# Redesigning a minibinder for a PAS domain protein

The target was a PAS domain-containing protein from Acetobacteraceae.

Target sequence: MPNLSFAETGQKNSPIICDDAIVRVHRSGIIELWDDNAVQMFGFAAEEAIGKSLDLIIPEKLRERHWKGWSYVVEQGVTGFNSDRTLTVPALRRNGSQIVVVFNMDIIRNHSGNIDAIKVVFRDIRKQP

Starting binder sequence: NKREEEVKATEEILKEFLSIIDSNDDDKTLKKKFKKLFKKYAKKKGRLSKLIKIIKNYLKYLLRQ

Co-folded model of the target and the binder:
């Protein structure tokens, strides 16, 4: 696997902590799972988030870039990175404020080996060890 | 104490970072603002230096630089 060095913190595979938010996003970009920590972190209730586009938490300036990268991953069937790699981005809360989160992604494949969804684990950067 | 000062500095850096991102400026102006941020915190060490490195890597990603 080629090393992707952008946004890399020099920190590998941190254990999930109890405050980490777990979000599952269908390959279409629609939120399928939004746990209690995601509610606390972003301010949207599960009922508000599930069924919505991930745009819900993506600052407008970053949306085009996000969906371009997303399309590449789901169409090519490759991540371009390993599951250990974390990315750091600003994200929106329900009240319009922003936080800086680190996240990683795990690809979820169906029985045929095709990408079905992506599990995203978010952590507020201030809680990063 | 030292831990409290580091937390305060982290919050200040993140606040400045988010302010720059939220400004909706063009790429040239964003680069200038980030250069000022990096210069302001150039002498920091340890965790704060790691934070600045993260922001630099994000800027490269954001601007394809």
């Amino acid at each position: 696997m080629p090393n992707l060095s952008f946004a890399e913190t020099g920190q590998k595979n941190s254990p999930i902590i109890c405050d980490d938010a777990i979000v599952r996003v269908h390959r279409s970009g629609i939120i399928e799972l939004w746990d209690d920590n995601a509610v606390q972190m972003f301010g949207f209730a599960a009922e508000e988030a599930i069924g919505k586009s991930l745009d819900l938490i993506i600052p407008e300036k970053l949306r085009e870039r996000h969906w371009k990268g997303w399309s590449y991953v789901v169409e090519q069937g490759v991540t371009g990175f390993n599951s250990d790699r974390t990315l750091t981005v600003p994200a929106l809360r329900r009240n319009g404020s922003q936080i800086v989160v680190v996240f990683n992604m795990d690809i979820i494949r169906n029985h045929s080996g095709n990408i079905d969804a992506i599990k995203v684990v978010f952590r507020d950067i201030r809680k990063q060890p | 104490n030292k831990r409290e000062e580091e937390v305060k500095a982290t919050e200040e850096i993140l606040k400045e970072f988010l302010s720059i991102i939220d400004s909706n400026d063009d790429d040239k102006t964003l680069k200038k603002k980030f250069k000022k941020l990096f210069k302001k915190y150039a002498k920091k060490k340890g965790r704060l230096s790691k934070l600045i490195k993260i922001i630099k890597n994000y800027l490269k990603y954001l601007l394809r630089q």

All structures and binding effects here are model predictions, and experiments might show something different.

## Asp22→Asn

Asp22, in the binder's first helix, formed a hydrogen bond with the target's Gln98. By the model's reckoning, the Asn22 mutant was a stronger binder than the starting design, and it became the incumbent, the best design so far.

Asn22 kept the hydrogen bond, while the binder shifted and its Arg47 stopped resting against target Pro129. An amide can both donate and accept hydrogen bonds and may cost less to shield from water than a carboxylate, but the contacts alone did not explain the gain.

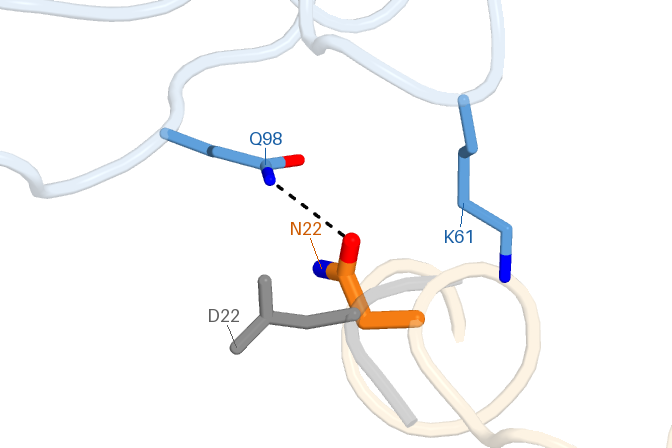
Asp22→Asn beside target Lys61 and Gln98, with the old side chain in gray, the new one in orange and target residues in blue. Here and below, any dashes link polar atoms that lie close in one sampled model; the description keeps to bonds found in a majority of the models.

## Phe17→Val and Gln65→Tyr

Phe17, in the binder's first helix, lay against target Val100, while Gln65, at the binder's tail, had no lasting partner. The mutant showed poorer predicted binding and was dropped.

It could not be placed reliably on the target. Shrinking a ring to valine may have removed useful nonpolar surface, although neither replacement was tested alone.

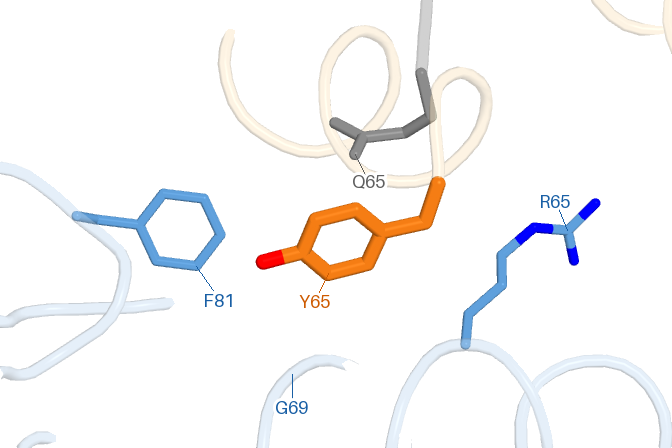
Gln65→Tyr with target Arg65, Gly69 and Phe81.

## Leu18→Met, Arg47→Met and Leu62→Tyr

The binder's Leu18 touched target Gln98 and Val100. In its third helix, Arg47 grazed target Arg126, Gln128 and Pro129, and Leu62 made a backbone hydrogen bond to target Arg65. The computed outcome for engagement of the target was a loss, so the incumbent stayed.

The model found no dependable binding arrangement, leaving no way to apportion the loss among the replacements.

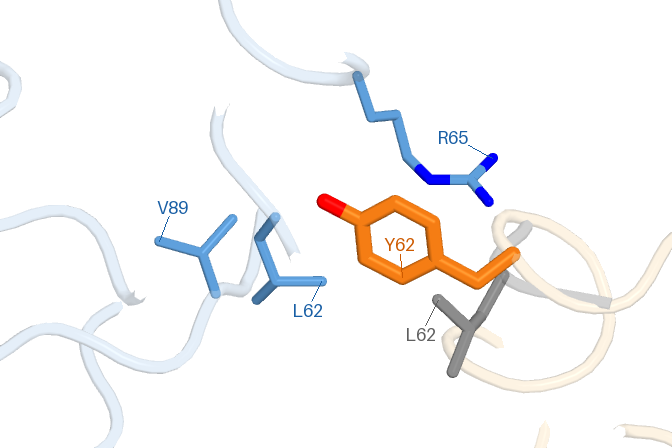
Leu62→Tyr, laid onto the earlier design's pose, with target Leu62, Arg65 and Val89.

## Tyr61→Phe

Tyr61, near the end of the binder's third helix, only brushed target Arg65. Carrying Phe61, the binder was essentially unchanged in predicted binding, and the replacement was not kept.

The new ring made the same glancing contact. In this pose, the hydroxyl apparently had little to offer.

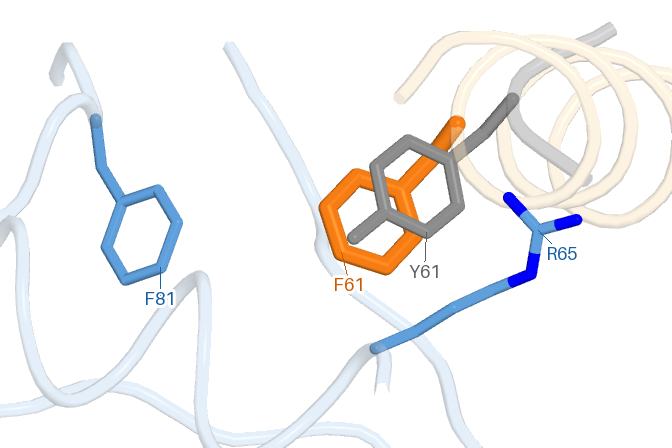
Tyr61→Phe near target Arg65 and Phe81.

## Glu11→Gln, Tyr58→Met and Leu62→Ala

The binder's Glu11 formed a salt bridge with target Arg126, Tyr58 covered the target strand at Thr88, Val89 and Pro90, and Leu62 hydrogen-bonded through its backbone to target Arg65. The binder bearing these replacements was predicted to engage the target less tightly than the incumbent did, and was set aside.

Its position on the target was uncertain. A charge, an aromatic ring and some nonpolar bulk had all gone at once, and any of them could have mattered.

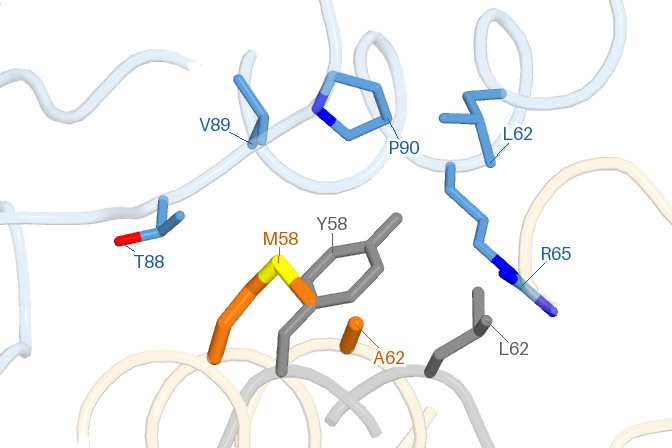
Tyr58→Met and Leu62→Ala with target Leu62, Arg65, Thr88, Val89 and Pro90.

## Leu30→Phe, Ile54→Glu and Tyr58→Phe

Leu30, in the binder's second helix, had no steady contact with the target. In the third helix, Ile54 touched target Thr88 and Ile125, and Tyr58 lay over target Thr88, Val89 and Pro90. By the model's reckoning, this mutant was a far stronger binder than the incumbent, and all three replacements were carried forward.

Phe30 reached target Leu62 and Arg65, and Phe58 added target Leu62 and Leu87 to the old ring's partners. Glu54 lay along target Thr86, Leu87 and Thr88, hydrogen-bonding to both threonines and making a backbone-to-backbone bond with Thr88. The binder's Phe17 gained target Thr88 and Val89, while its Leu14 left target Arg126 and its Leu18 left target Gln98.

The likely benefit was a polar anchor on the strand beside a larger nonpolar cluster, although this mutant could not separate the contributions.

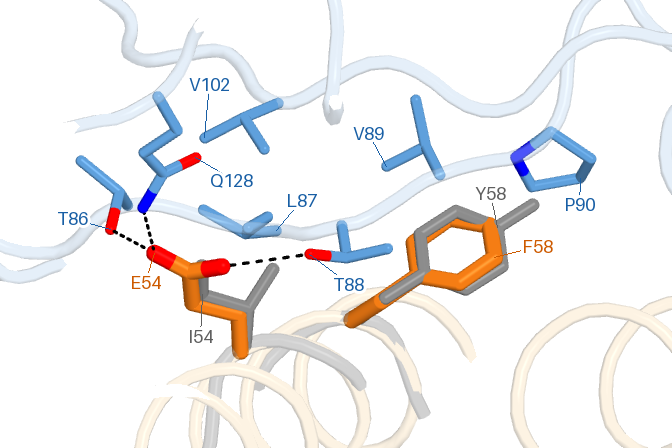
Tyr58→Phe and Ile54→Glu, with the old binder laid onto the new pose, beside target Thr86, Leu87, Thr88, Val89 and Pro90.

## Leu51→Ala

Leu51, a turn before Glu54 in the binder's third helix, rested on target Thr88. The Ala51 mutant showed poorer predicted binding and was discarded.

Alanine scarcely reached Thr88. The binder's Glu54 picked up target Val102, but its Phe17 lost target Val100. Leucine's bulk probably filled space beside the strand that a methyl group could not.

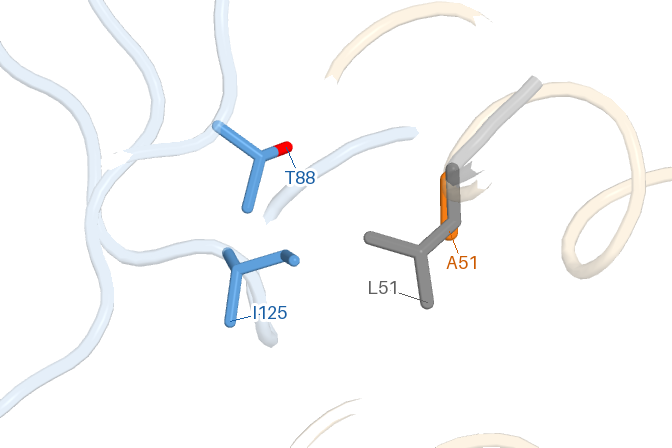
Leu51→Ala near target Thr88 and Ile125.

## Asp26→Asn and Phe30→Tyr

Asp26, in a binder loop, grazed target Arg65, and Phe30 lay against target Leu62 and Arg65. The computed outcome for engagement of the target was a large loss, and neither replacement was kept.

Asn26 still grazed Arg65, but Tyr30 no longer touched target Leu62. The binder's Phe58 also lost that leucine, and its Ile21 lost target Pro90, despite a few new contacts elsewhere. The added hydroxyl may have disturbed the nonpolar cluster, and removing a negative charge near an arginine may have added to the cost.

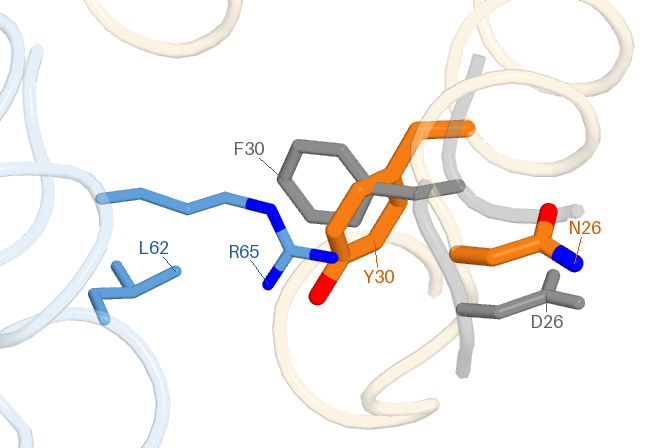
Phe30→Tyr and Asp26→Asn with target Leu62 and Arg65.

## Glu54→Val

The binder's Glu54 ran along target Thr86 to Thr88 and hydrogen-bonded to both threonines. Carrying Val54, the binder was severely impaired in predicted binding relative to the incumbent, so glutamate stayed.

Valine touched only Thr88, and the hydrogen bonds disappeared. The binder shifted: Phe17 left target Thr88 and Val89, while Leu14 and Leu18 regained their earlier partners, target Arg126 and Gln98. This single replacement suggested that Glu54 held the whole binder in its newer pose. Valine offers no polar group to the threonines, and its β-branched shape also suits a helix less well.

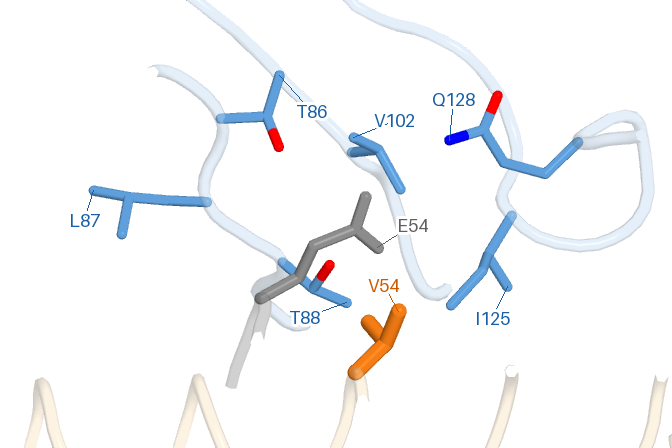
Glu54→Val with target Thr86, Leu87, Thr88, Val102 and Ile125.

## Lys50→Arg and Glu54→Ile

In the binder's third helix, Lys50 brushed target Gln128, and Glu54 was hydrogen-bonded to target Thr86 and Thr88. The binder bearing both replacements was predicted to engage the target less tightly than the incumbent did, and was dropped.

Arg50 merely brushed target Pro129. Ile54 touched target Thr86, Thr88 and Ile125 without hydrogen bonds, and the binder shifted much as it had with valine. Extra nonpolar contact seemed a poor substitute for the polar anchor, although Arg50's share was unknown.

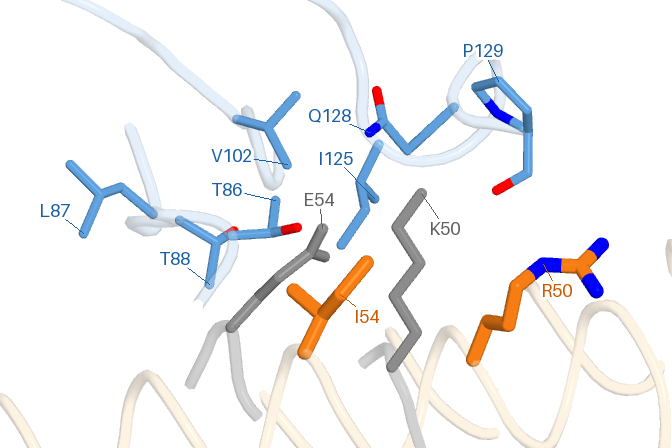
Glu54→Ile and Lys50→Arg with target Thr86, Thr88, Ile125, Gln128 and Pro129.

## Tyr61→Phe and Arg64→Pro

In the incumbent, the binder's Tyr61 now sat among target His66, Gly69, Trp70, Val73, Leu87 and Met105, hydrogen-bonding to His66 and the Trp70 backbone. Arg64, in the binder's tail, lay on target Tyr72. By the model's reckoning, the mutant was a stronger binder than the incumbent and took its place.

Phe61 gave up the hydrogen bonds and traded Leu87 for target Phe81, while Pro64 touched both Gly69 and Tyr72. This largely nonpolar pocket may have preferred a plain ring, and proline may have steadied the tail. Tyr61→Phe had been neutral when the ring hardly met the target, so either its new surroundings mattered or Pro64 supplied the gain.

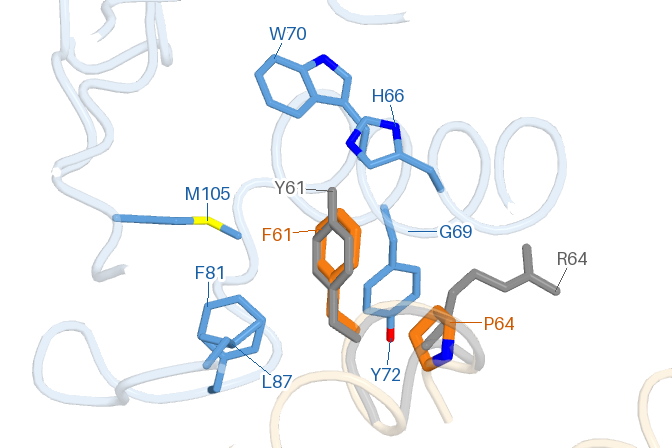
Tyr61→Phe and Arg64→Pro with target His66, Gly69, Trp70, Tyr72, Phe81 and Met105.

## Phe17→Ile, Glu54→Ile and Phe61→Asn

The binder's Phe17 covered target Thr88 to Pro90, Glu54 hydrogen-bonded to target Thr88, and Phe61 occupied the pocket around target Trp70. The mutant showed much poorer predicted binding and was discarded.

No trustworthy pose emerged. Removing two rings and the polar anchor together probably left too little to position the binder.

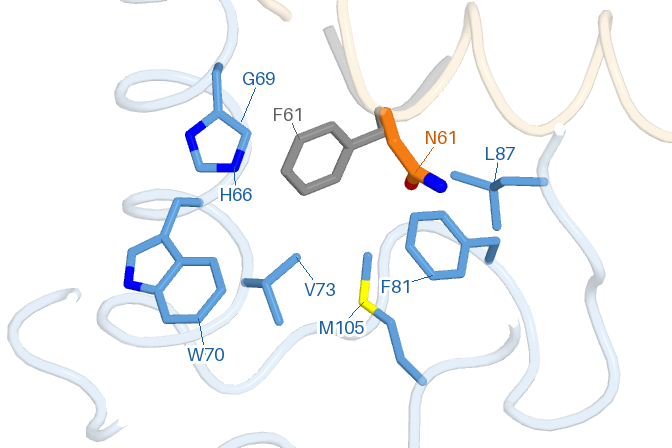
Phe61→Asn, laid onto the earlier design's pose, with target His66, Trp70, Val73, Phe81 and Met105.

## Phe30→Ile, Lys50→Ala and Leu62→Ile

The binder's Phe30 touched target Leu62 and Arg65, its Lys50 had no steady partner, and its own Leu62 lay against target Arg65. The computed outcome for engagement of the target was a loss, leaving the incumbent in place.

Neither Ile30 nor Ala50 held a contact, whereas Ile62 stayed on Arg65 and added a backbone hydrogen bond. The binder's Phe17 lost target Thr88 and Val89, and its Glu11 regained the salt bridge to target Arg126, recalling the earlier pose. Isoleucine may have been too short to replace the ring at position 30.

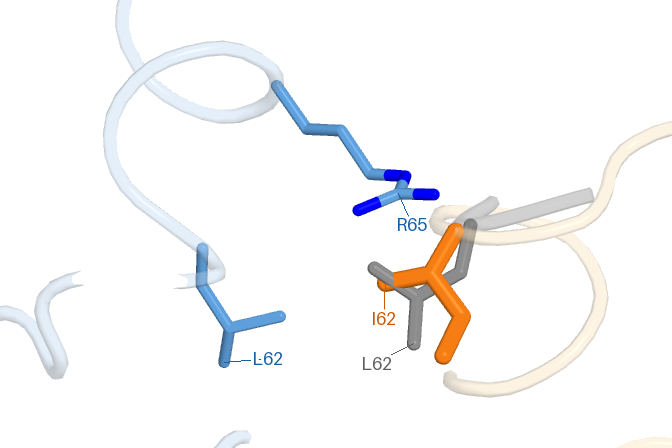
Leu62→Ile, with the old binder laid onto the new pose, beside target Leu62 and Arg65.

## Phe30→Met and Phe61→Tyr

The binder's Phe30 rested on target Leu62 and Arg65, and Phe61 sat in the target's Trp70 pocket. Carrying these replacements, the binder was impaired in predicted binding relative to the incumbent, and neither was retained.

Met30 only grazed target Lys61, and Tyr61 touched just target Leu87 as the binder shifted toward its earlier contacts. Tyrosine had occupied the pocket before, when Phe30 was present, so losing that ring was a plausible cause of the shift, though not a proven one.

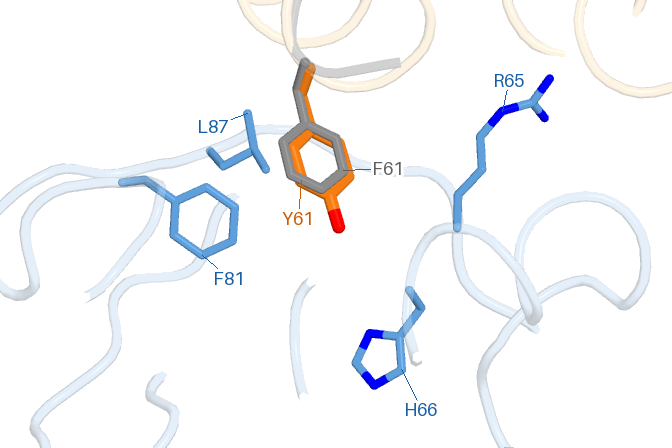
Phe61→Tyr, with the old binder laid onto the new pose, near target Arg65, His66, Phe81 and Leu87.

## Phe30→Tyr

Here the binder's Phe30, lying against target Leu62 and Arg65, was replaced alone. The binder bearing Tyr30 was predicted to engage the target less tightly than the incumbent did, so phenylalanine stayed.

Tyr30 made only faint contact with Leu62 and no longer lay against Arg65. Relief of a like-charge approach between binder Lys60 and target Arg85 did not compensate. Together with the isoleucine and methionine mutants, this suggested that the site needed both a ring's shape and a nonpolar tip.

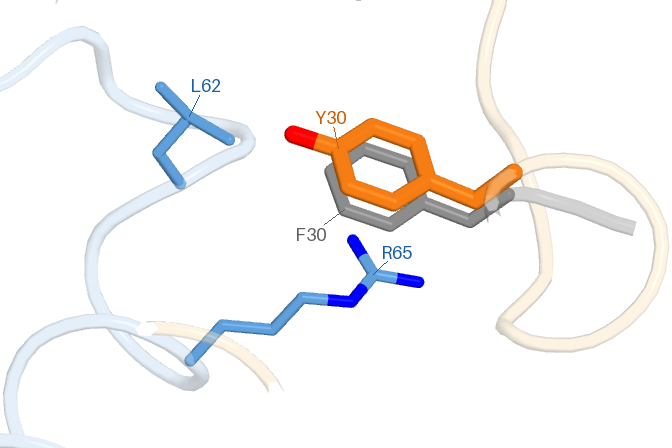
Phe30→Tyr beside target Leu62 and Arg65.

## Arg47→Val, Phe58→Tyr and Pro64→His

The binder's Arg47 hydrogen-bonded to the backbone of target Pro129, Phe58 touched target Leu62, Leu87, Val89 and Pro90, and Pro64 lay on target Gly69 and Tyr72. By the model's reckoning, the mutant was a weaker binder than the incumbent, and it was set aside.

Val47 lost touch with the target, Tyr58 kept the same partners, and His64 exchanged Gly69 for target Lys68, hydrogen-bonding to its backbone. The cost could have come from Arg47's lost bond, a hydroxyl in nonpolar surroundings or a looser tail.

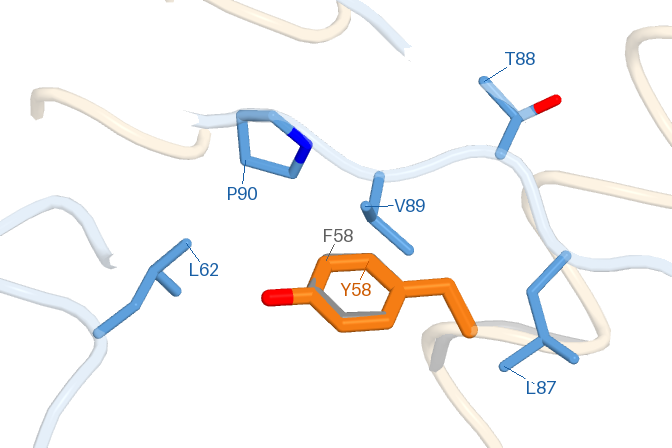
Phe58→Tyr with target Leu62, Leu87, Thr88, Val89 and Pro90.

## Asn22→Trp, Asp25→Glu and Asn57→Leu

The binder's Asn22 hydrogen-bonded to target Gln98, and Asp25 made a backbone hydrogen bond to target Arg65. Asn57, in the third helix, touched target Arg85 and Leu87 and hydrogen-bonded to Arg85 and the Thr86 backbone. The mutant showed much poorer predicted binding and was dropped.

Trp22 kept the Gln98 bond and added target Pro59 and Lys61, and Glu25 kept its backbone bond. Leu57 gained target Phe81 but lost both hydrogen bonds, while binder Phe30 lost target Leu62 and binder Pro64 lost target Gly69. The missing polar bonds or crowding by tryptophan could have outweighed the added surface.

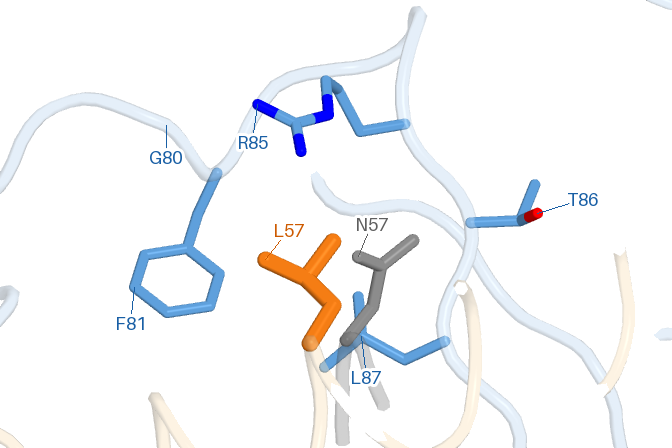
Asn57→Leu with target Phe81, Arg85, Thr86 and Leu87.

## The best design

The overall best carried Asp22→Asn, Leu30→Phe, Ile54→Glu, Tyr58→Phe, Tyr61→Phe and Arg64→Pro. It was predicted to bind far better than the starting design, with a confidently modelled interface.

Final binder sequence: NKREEEVKATEEILKEFLSIINSNDDDKTFKKKFKKLFKKYAKKKGRLSKLIKEIKNFLKFLLPQ

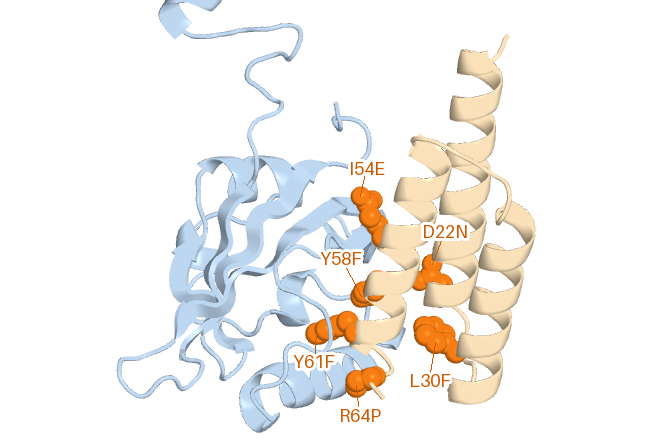
The final complex, with the target in pale blue, the binder in pale orange and side chains that differ from the start as orange spheres.

## What this target wants from a binder

The predictions favored polar anchors along the target strand at Thr86 to Thr88, flanked by nonpolar packing. The clearest anchor was binder Glu54, supported by Leu51 against target Thr88. Binder Asn57 added hydrogen bonds nearby, and Asn22 was preferred to aspartate opposite target Gln98.

They also favored phenylalanine at binder position 30, against target Leu62 and Arg65. With less certainty, because the replacements came in groups, they favored phenylalanines at 17 and 58 over target Val89 and Pro90, another at 61 in the Trp70 pocket, and proline at 64 against target Tyr72.

The changes to avoid, by these predictions, were a branched nonpolar side chain at 54, alanine at 51 and a hydroxyl on the ring at 30. Every mutant that gave up an interface ring also fared worse, though always alongside other replacements.